The target is a ComF family protein from Latilactobacillus. Its site combines a short, largely hydrophobic helix and its flanking loops with a neighbouring patch of aromatic, polar and charged residues.

Target sequence: MCHNLIIEKPSIKQLLQLKPLLNPHICQVCLQQFERISGHRCSDCSRPLLTGILCPDCQQWRQRYPQQHLKTQALFTYNRAMQLYFQRYKGQGDYQLRLLFERDIRTRFPVKSNVTYVPIPSDEQHQQERGFNPVQGLFETCFPLTSLLKKRPTEKGQAQKNRAERLASPQFFELVPQKLPHKPQSIIILDDIYTTGRTVWHAQQCLRANYPQATINAITLAR

The starting design, an 86-residue helical minibinder: SNYTKKELIAKVLKGFEDTAKAYDKYGKLPDLSELQRYFDRLYVIDRKKVNKFINRMIIHREKGKSTIKGNIDFAIKAFREIFIDQ

A model of the two together, with the target as the first chain:
Amino acid sequence: MCHNLIIEKPSIKQLLQLKPLLNPHICQVCLQQFERISGHRCSDCSRPLLTGILCPDCQQWRQRYPQQHLKTQALFTYNRAMQLYFQRYKGQGDYQLRLLFERDIRTRFPVKSNVTYVPIPSDEQHQQERGFNPVQGLFETCFPLTSLLKKRPTEKGQAQKNRAERLASPQFFELVPQKLPHKPQSIIILDDIYTTGRTVWHAQQCLRANYPQATINAITLAR
Amino acid sequence: SNYTKKELIAKVLKGFEDTAKAYDKYGKLPDLSELQRYFDRLYVIDRKKVNKFINRMIIHREKGKSTIKGNIDFAIKAFREIFIDQ
């Protein structure tokens, strides 16, 4: 019986030779612990609901920005299995784990040629320690990625703010200028985990300020 | 016997360097069992840095046409940068 994700690291021989590296393997007991989001849920963020159309967080987002539309689709529930996955993938920097959900993502969200896929950036310190951007790792084999965002420096003390103060926090992102062949008409923001929507809403506001005619939505692996 | 982290780092680097020499001379990969054993021991001690090395190797192999010689040379460079030249 498996109590943890079982993923074998590549051998030295596998790293040095020219054969393609195998996709990660996970036992069926561990694989069955990942829960796809289904059933009645918030129309804007996929949060499970007993009744109604919008969760309280999305009601607040619509009240705060009544003329903006943002729908975030999440694939998996952020349950214990997903927490263990991210502890290994992000916490221990296990890059091979990026491929575990590739087929699930590609099947649920087929790539569209008229969409600009914009990943949420990793901060500089985590990028140096980990050696990769986790969001890029999850989605780069599924979608063509356009890196339009970078993080602003984090101010100390943000973690001490209450919920209302965090929702009013200064903009997280700056636009990274790119020479695009044409202005984006449809943008999908990509992130790993959706909690309250703050990250995706900050990203959407940054992108909307620079591409006001674009339709902007989001996809996350988990919520 | 128990090797220190510093001793394991030295043994792994030497293993890659010996692999490079053997490949230069014979045109094929030598037996890697001893190098693999030290590498596995180092992984238990410092999973994050060994994962960083593995990640750099995977990214190197995926970015373009690689050769076995190129992979060995990159391994030496990346291992030094991660475990020695910090």

All structures and outcomes here are computational predictions, judged at the interface, and none has been measured.

## Design 1

Q: What happens when the starting binder takes F to L at position 39 (helix 2) and R to Q at position 61 (helix 3)?

A: Computed binding stays about level, so the start remains the running best. L39 touches target I12, as F39 did. Q61 keeps arginine's hydrogen bonds to the target backbone at Q14 and L15, but loses those at Q17 and K19 and the packing against L15 and L21.

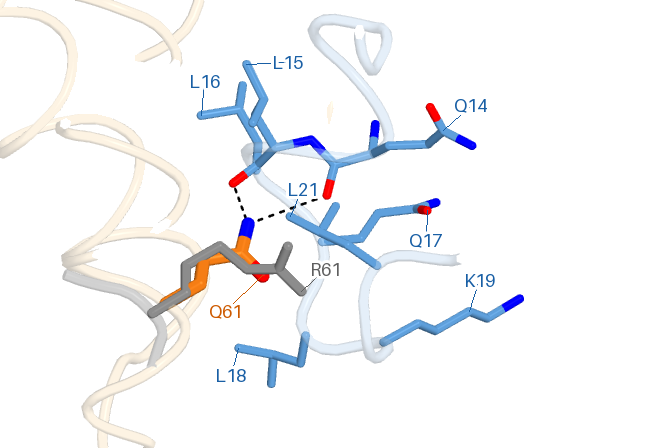
R to Q at position 61, old side chain gray and new orange, with target Q14 through K19 and L21 in blue. Each close-up shows one of several predicted models, with close polar atoms joined by dashes; only those that persist from model to model count as bonds in the text.

## Design 2

Q: How does F to Y at position 16, in helix 1, fare?

A: It scores alongside the running best and is set aside. The ring still rests on target I12 and now reaches L16, while binder R61 gains target L18, all without evident benefit.

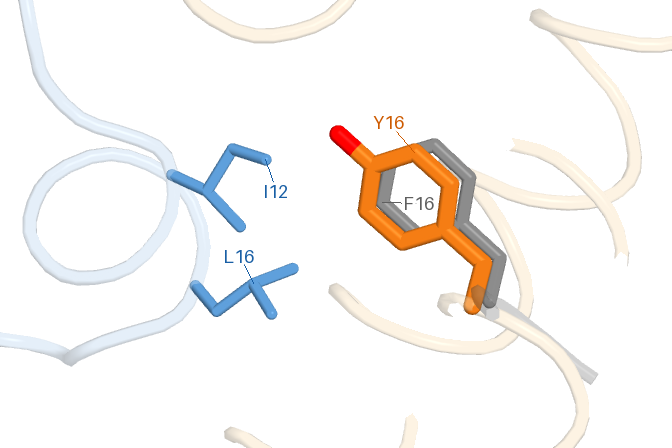
F to Y at position 16, beside target I12 and L16.

## Design 3

Q: What about M to V at position 57 (helix 3) with A to I at position 75 (helix 4)?

A: Predicted binding hardly moves, and neither is kept. Valine preserves methionine's contact with target L15. Alanine only grazed target L16, whereas isoleucine lies against L15 and L16, so hydrophobic contact spreads without improving the design.

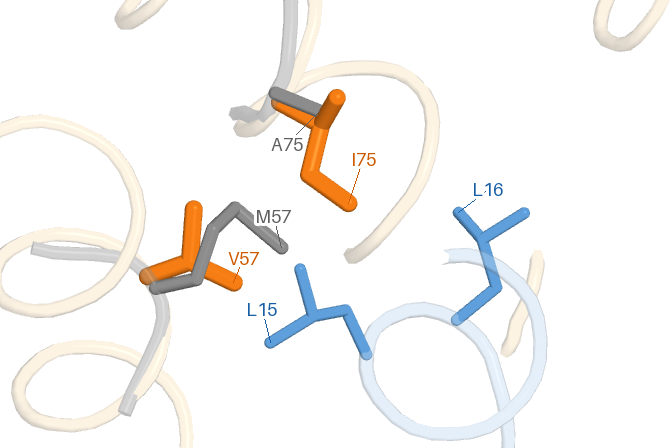
M to V at position 57 and A to I at position 75, with target L15 and L16.

## Design 4

Q: What does N to Y at position 51, in helix 3, do?

A: Computed binding goes up, making this the running best. Asparagine touched target G93 and hydrogen-bonded to the Q92 backbone. Tyrosine lies across Q92, G93 and D94 and hydrogen-bonds to D94. A broad ring with a polar tip probably suits this stretch by covering more surface while still offering a hydrogen bond.

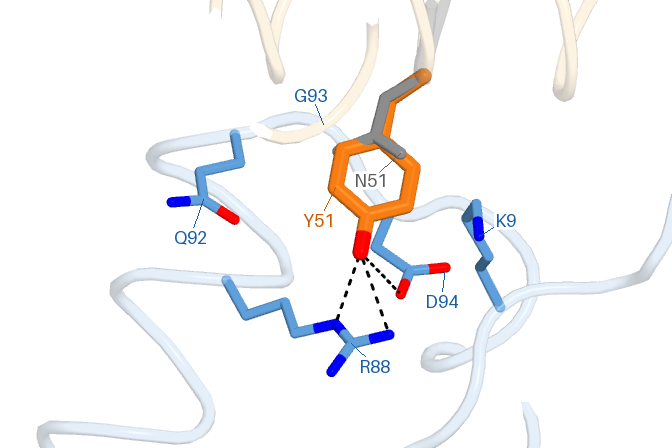
N to Y at position 51, near target Q92, G93 and D94.

## Design 5

Q: With Y51 in place, what follows from L to F at position 35, in helix 2?

A: The design scores about the same, so leucine stays. Either side chain meets target I12. Binder F16 shifts from target I12 to L16, suggesting that the extra bulk merely rearranges the packing.

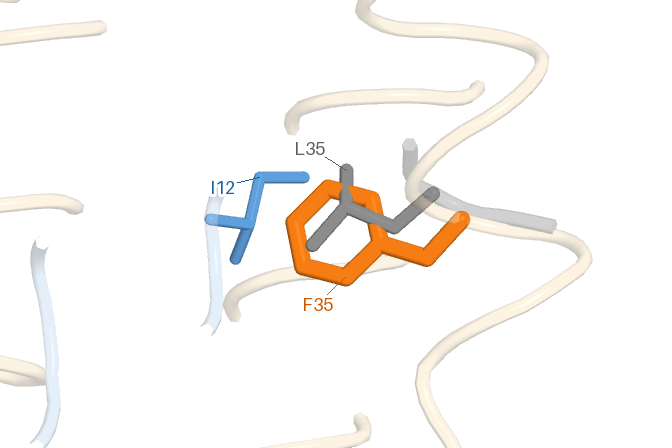
L to F at position 35, beside target I12.

## Design 6

Q: How do L to W at position 35 and I to G at position 72 (helix 4) perform together?

A: Computed binding is little changed, and both are dropped. Tryptophan maintains contact with target I12, while glycine gives up most of isoleucine's contact with target L16. Binder L32 and K48 pick up target I12 and Q92, respectively, so gains and losses may cancel.

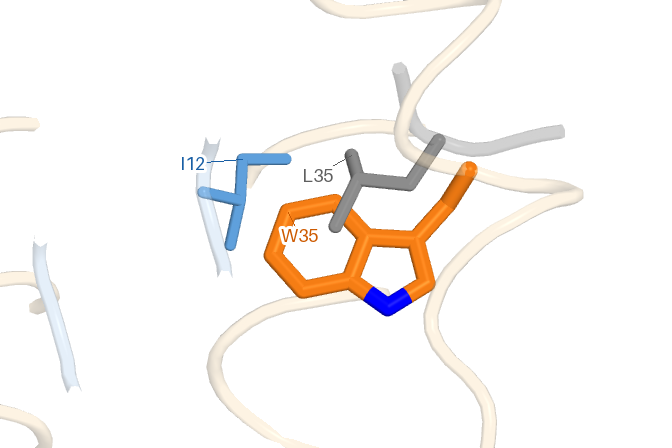
L to W at position 35, with target I12.

## Design 7

Q: What is the effect of E to D at position 62 (helix 3) plus I to V at position 72?

A: The pair scores level with the running best, which stands. Both side chains shorten but retain their chemistry: D62 still forms a salt bridge with target R98, and V72 still sits against target L16.

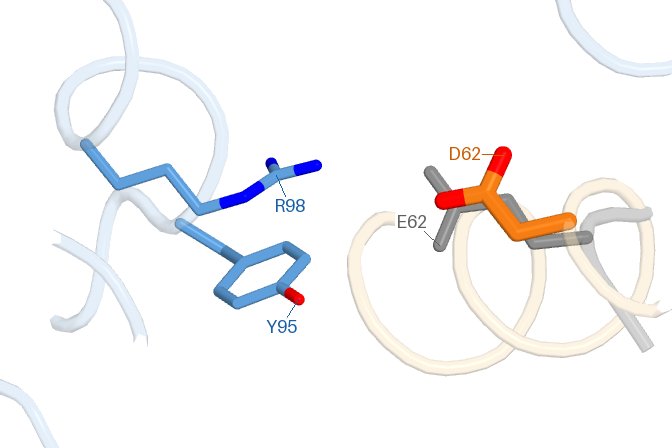
E to D at position 62, near target Y95 and R98.

## Design 8

Q: Where does F to L at position 39 with Y to R at position 51 land?

A: Predicted binding holds steady, and neither is adopted. L39 keeps target I12 but loses K9, which F39 touches in the running best. R51 stays against target G93 and D94, leaves Q92, and trades the D94 hydrogen bond for a salt bridge. Elsewhere, binder R47 hydrogen-bonds to target Q92, and binder I54 loses target L15. Reaching D94 may be what tyrosine and arginine usefully share.

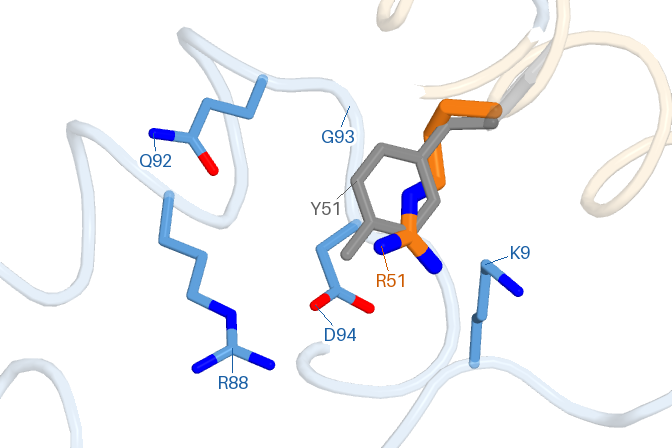
Y to R at position 51, near target Q92, G93 and D94.

## Design 9

Q: What comes of Q to D at position 36 (helix 2) and N to S at position 55 (helix 3)?

A: Together they are predicted to strengthen binding, and both join the running best. Like glutamine, D36 touches target S11 and I12 and hydrogen-bonds to the I12 backbone. S55 gives up asparagine's hydrogen bonds to the target backbone at G93 and Y95, but touches F132 as well as Y95. Binder L32, K48 and K52 gain target I12, Q92 and E129, respectively. Smaller side chains may let the surfaces settle closer, though neither mutation can be credited alone.

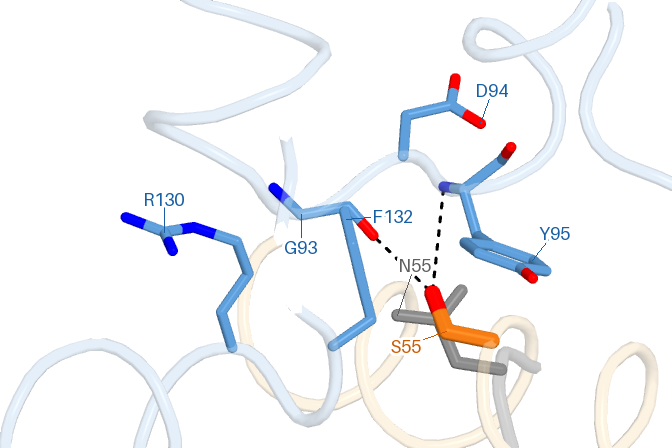
N to S at position 55, with target G93, Y95 and F132.

## Design 10

Q: How does the binder respond to T to W at position 67 (a loop) and I to F at position 68 (helix 4)?

A: There is no clear change in computed binding, so neither carries forward. Tryptophan, like threonine, only brushes target L18. F68 extends isoleucine's L18 contact to target L16 and Q17, perhaps offset by binder Y51 losing a hydrogen bond it has made to target R88.

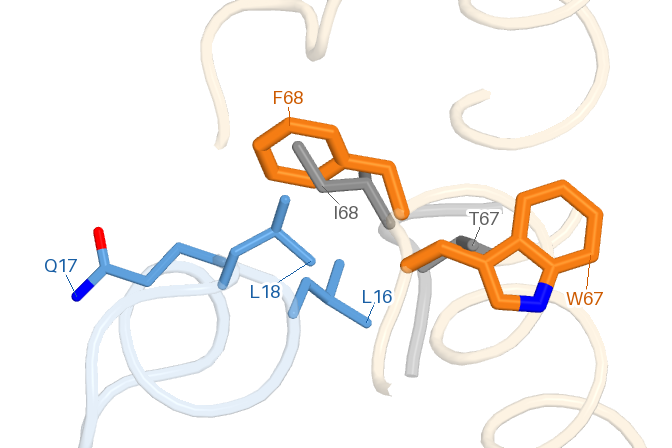
I to F at position 68 and T to W at position 67, with target L16, Q17 and L18.

## Design 11

Q: What happens with L to K at position 29, in a loop?

A: It scores much like the running best and is not retained. Leucine rested on target L16, while lysine only skims K13, L16 and Q17. Binder L32 and K52 also lose target I12 and E129, respectively, suggesting these contacts are dispensable.

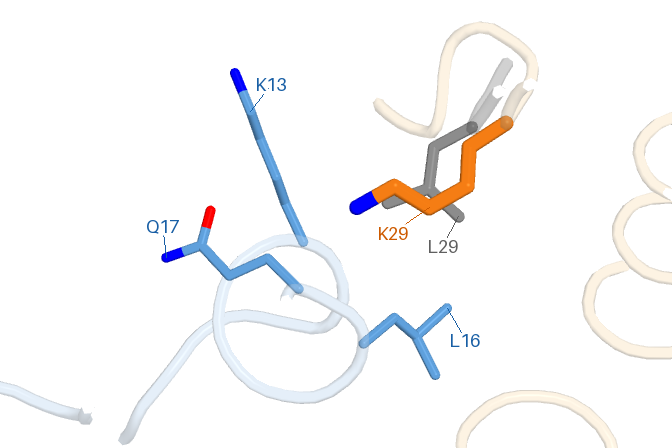
L to K at position 29, near target K13, L16 and Q17.

## Design 12

Q: How does R to L at position 61 fare?

A: Computed binding goes down, and arginine stays. Leucine touches target L15 but loses L21, and its side chain cannot hydrogen-bond to the backbone of Q14, L15, Q17 or K19. Binder I68 also loses target L18. Since glutamine keeps some of those bonds and is tolerated in design 1, a hydrogen-bond donor seems to matter here.

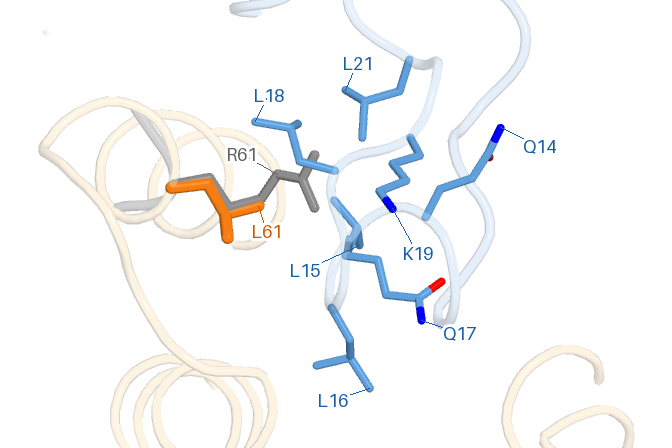
R to L at position 61, with target Q14 through K19 and L21.

## Design 13

Q: What does F to D at position 39 do?

A: It leaves predicted binding roughly unchanged, and phenylalanine remains. Aspartate still touches target I12 and replaces the ring's packing against K9 with a salt bridge, which may compensate. Binder Y51 loses its hydrogen bond to target R88.

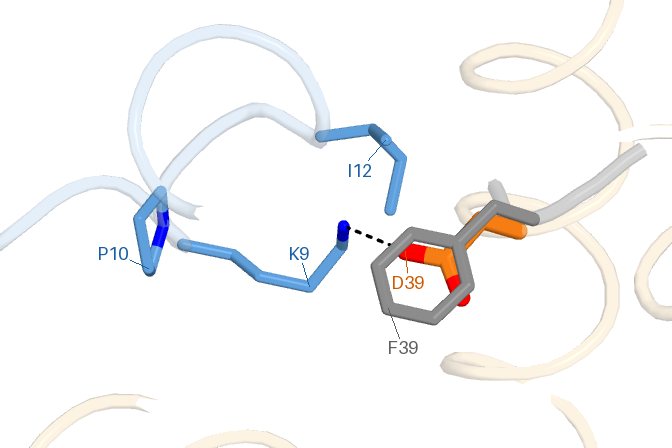
F to D at position 39, beside target K9, P10 and I12.

## Design 14

Q: What about Y to F at position 43, in helix 2?

A: This design scores above the running best and replaces it. Both rings lie against target K9, and only the hydroxyl is removed. The contacts do not explain the gain.

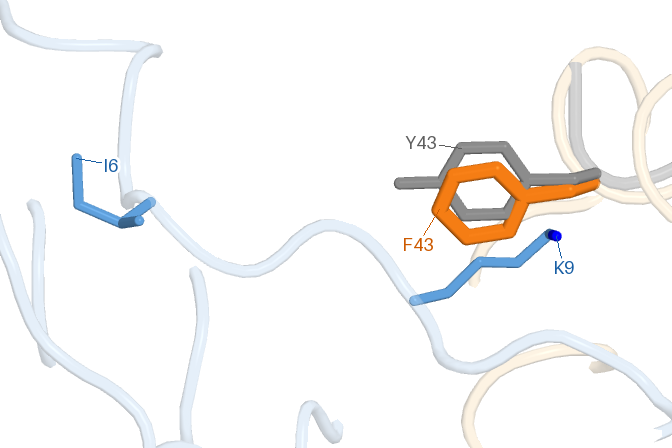
Y to F at position 43, near target I6 and K9.

## Design 15

Q: What follows from E to K at position 62?

A: Computed binding barely shifts, so glutamate stays. Glutamate forms a salt bridge with target R98 but sits near the like-charged E140. Lysine reverses this, pairing with E140 while lying near R98, and adds a hydrogen bond to target Y95. Either charge apparently meets both attraction and repulsion.

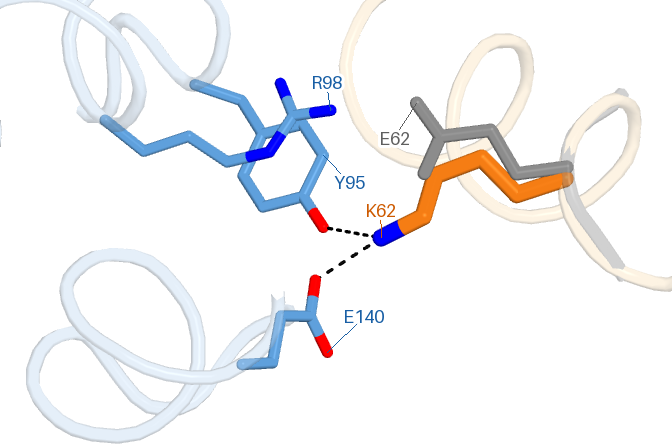
E to K at position 62, with target Y95, R98 and E140.

## Design 16

Q: How does F to L at position 39 perform alone?

A: It scores about even with the running best and is not kept. Leucine holds target I12 and lets go of K9, suggesting that an aromatic ring is optional here.

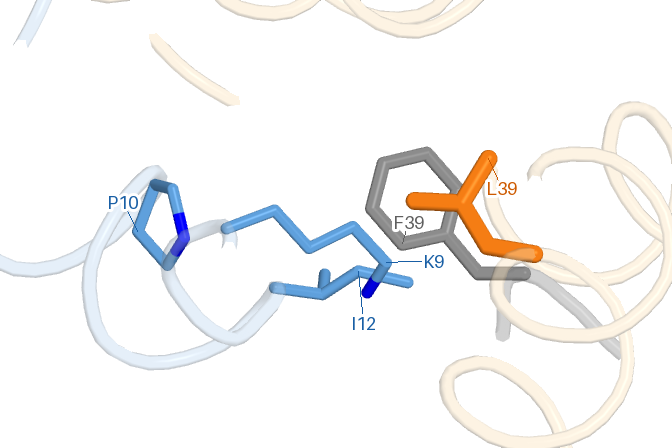
F to L at position 39, beside target K9, P10 and I12.

## The overall best

Design 14 scores far above the start. It carries Q to D at position 36, Y to F at position 43, N to Y at position 51 and N to S at position 55.

Its sequence: SNYTKKELIAKVLKGFEDTAKAYDKYGKLPDLSELDRYFDRLFVIDRKKVYKFISRMIIHREKGKSTIKGNIDFAIKAFREIFIDQ

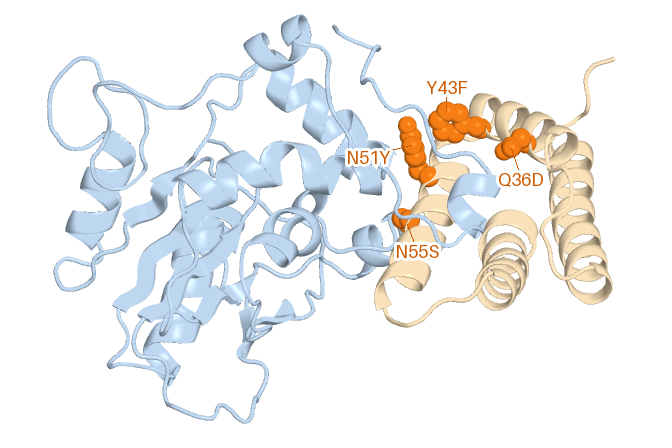
The final complex, target pale blue and binder pale orange, with side chains that differ from the start as orange spheres.

## What this target wants

In the confidently predicted final interface, hydrophobic side chains cover the target's short helix. Binder F16, L32, L35 and F39 surround target I12, binder I54 and M57 meet target L15, and binder L29 and I72 meet target L16. Size is fairly flexible where tested, and extra bulk brings no computed gain. Binder I58 and I59 cover target Y95, while binder D40 pairs with target K9.

The predictions favor phenylalanine over tyrosine at binder position 43, a large side chain with a polar tip at 51 that reaches target D94, and the shorter D36 and S55 taken together. Position 62 accepts either charge. At 61 they favor a hydrogen-bond donor, such as arginine, that reaches the target backbone, and a purely hydrophobic side chain there is the change to avoid.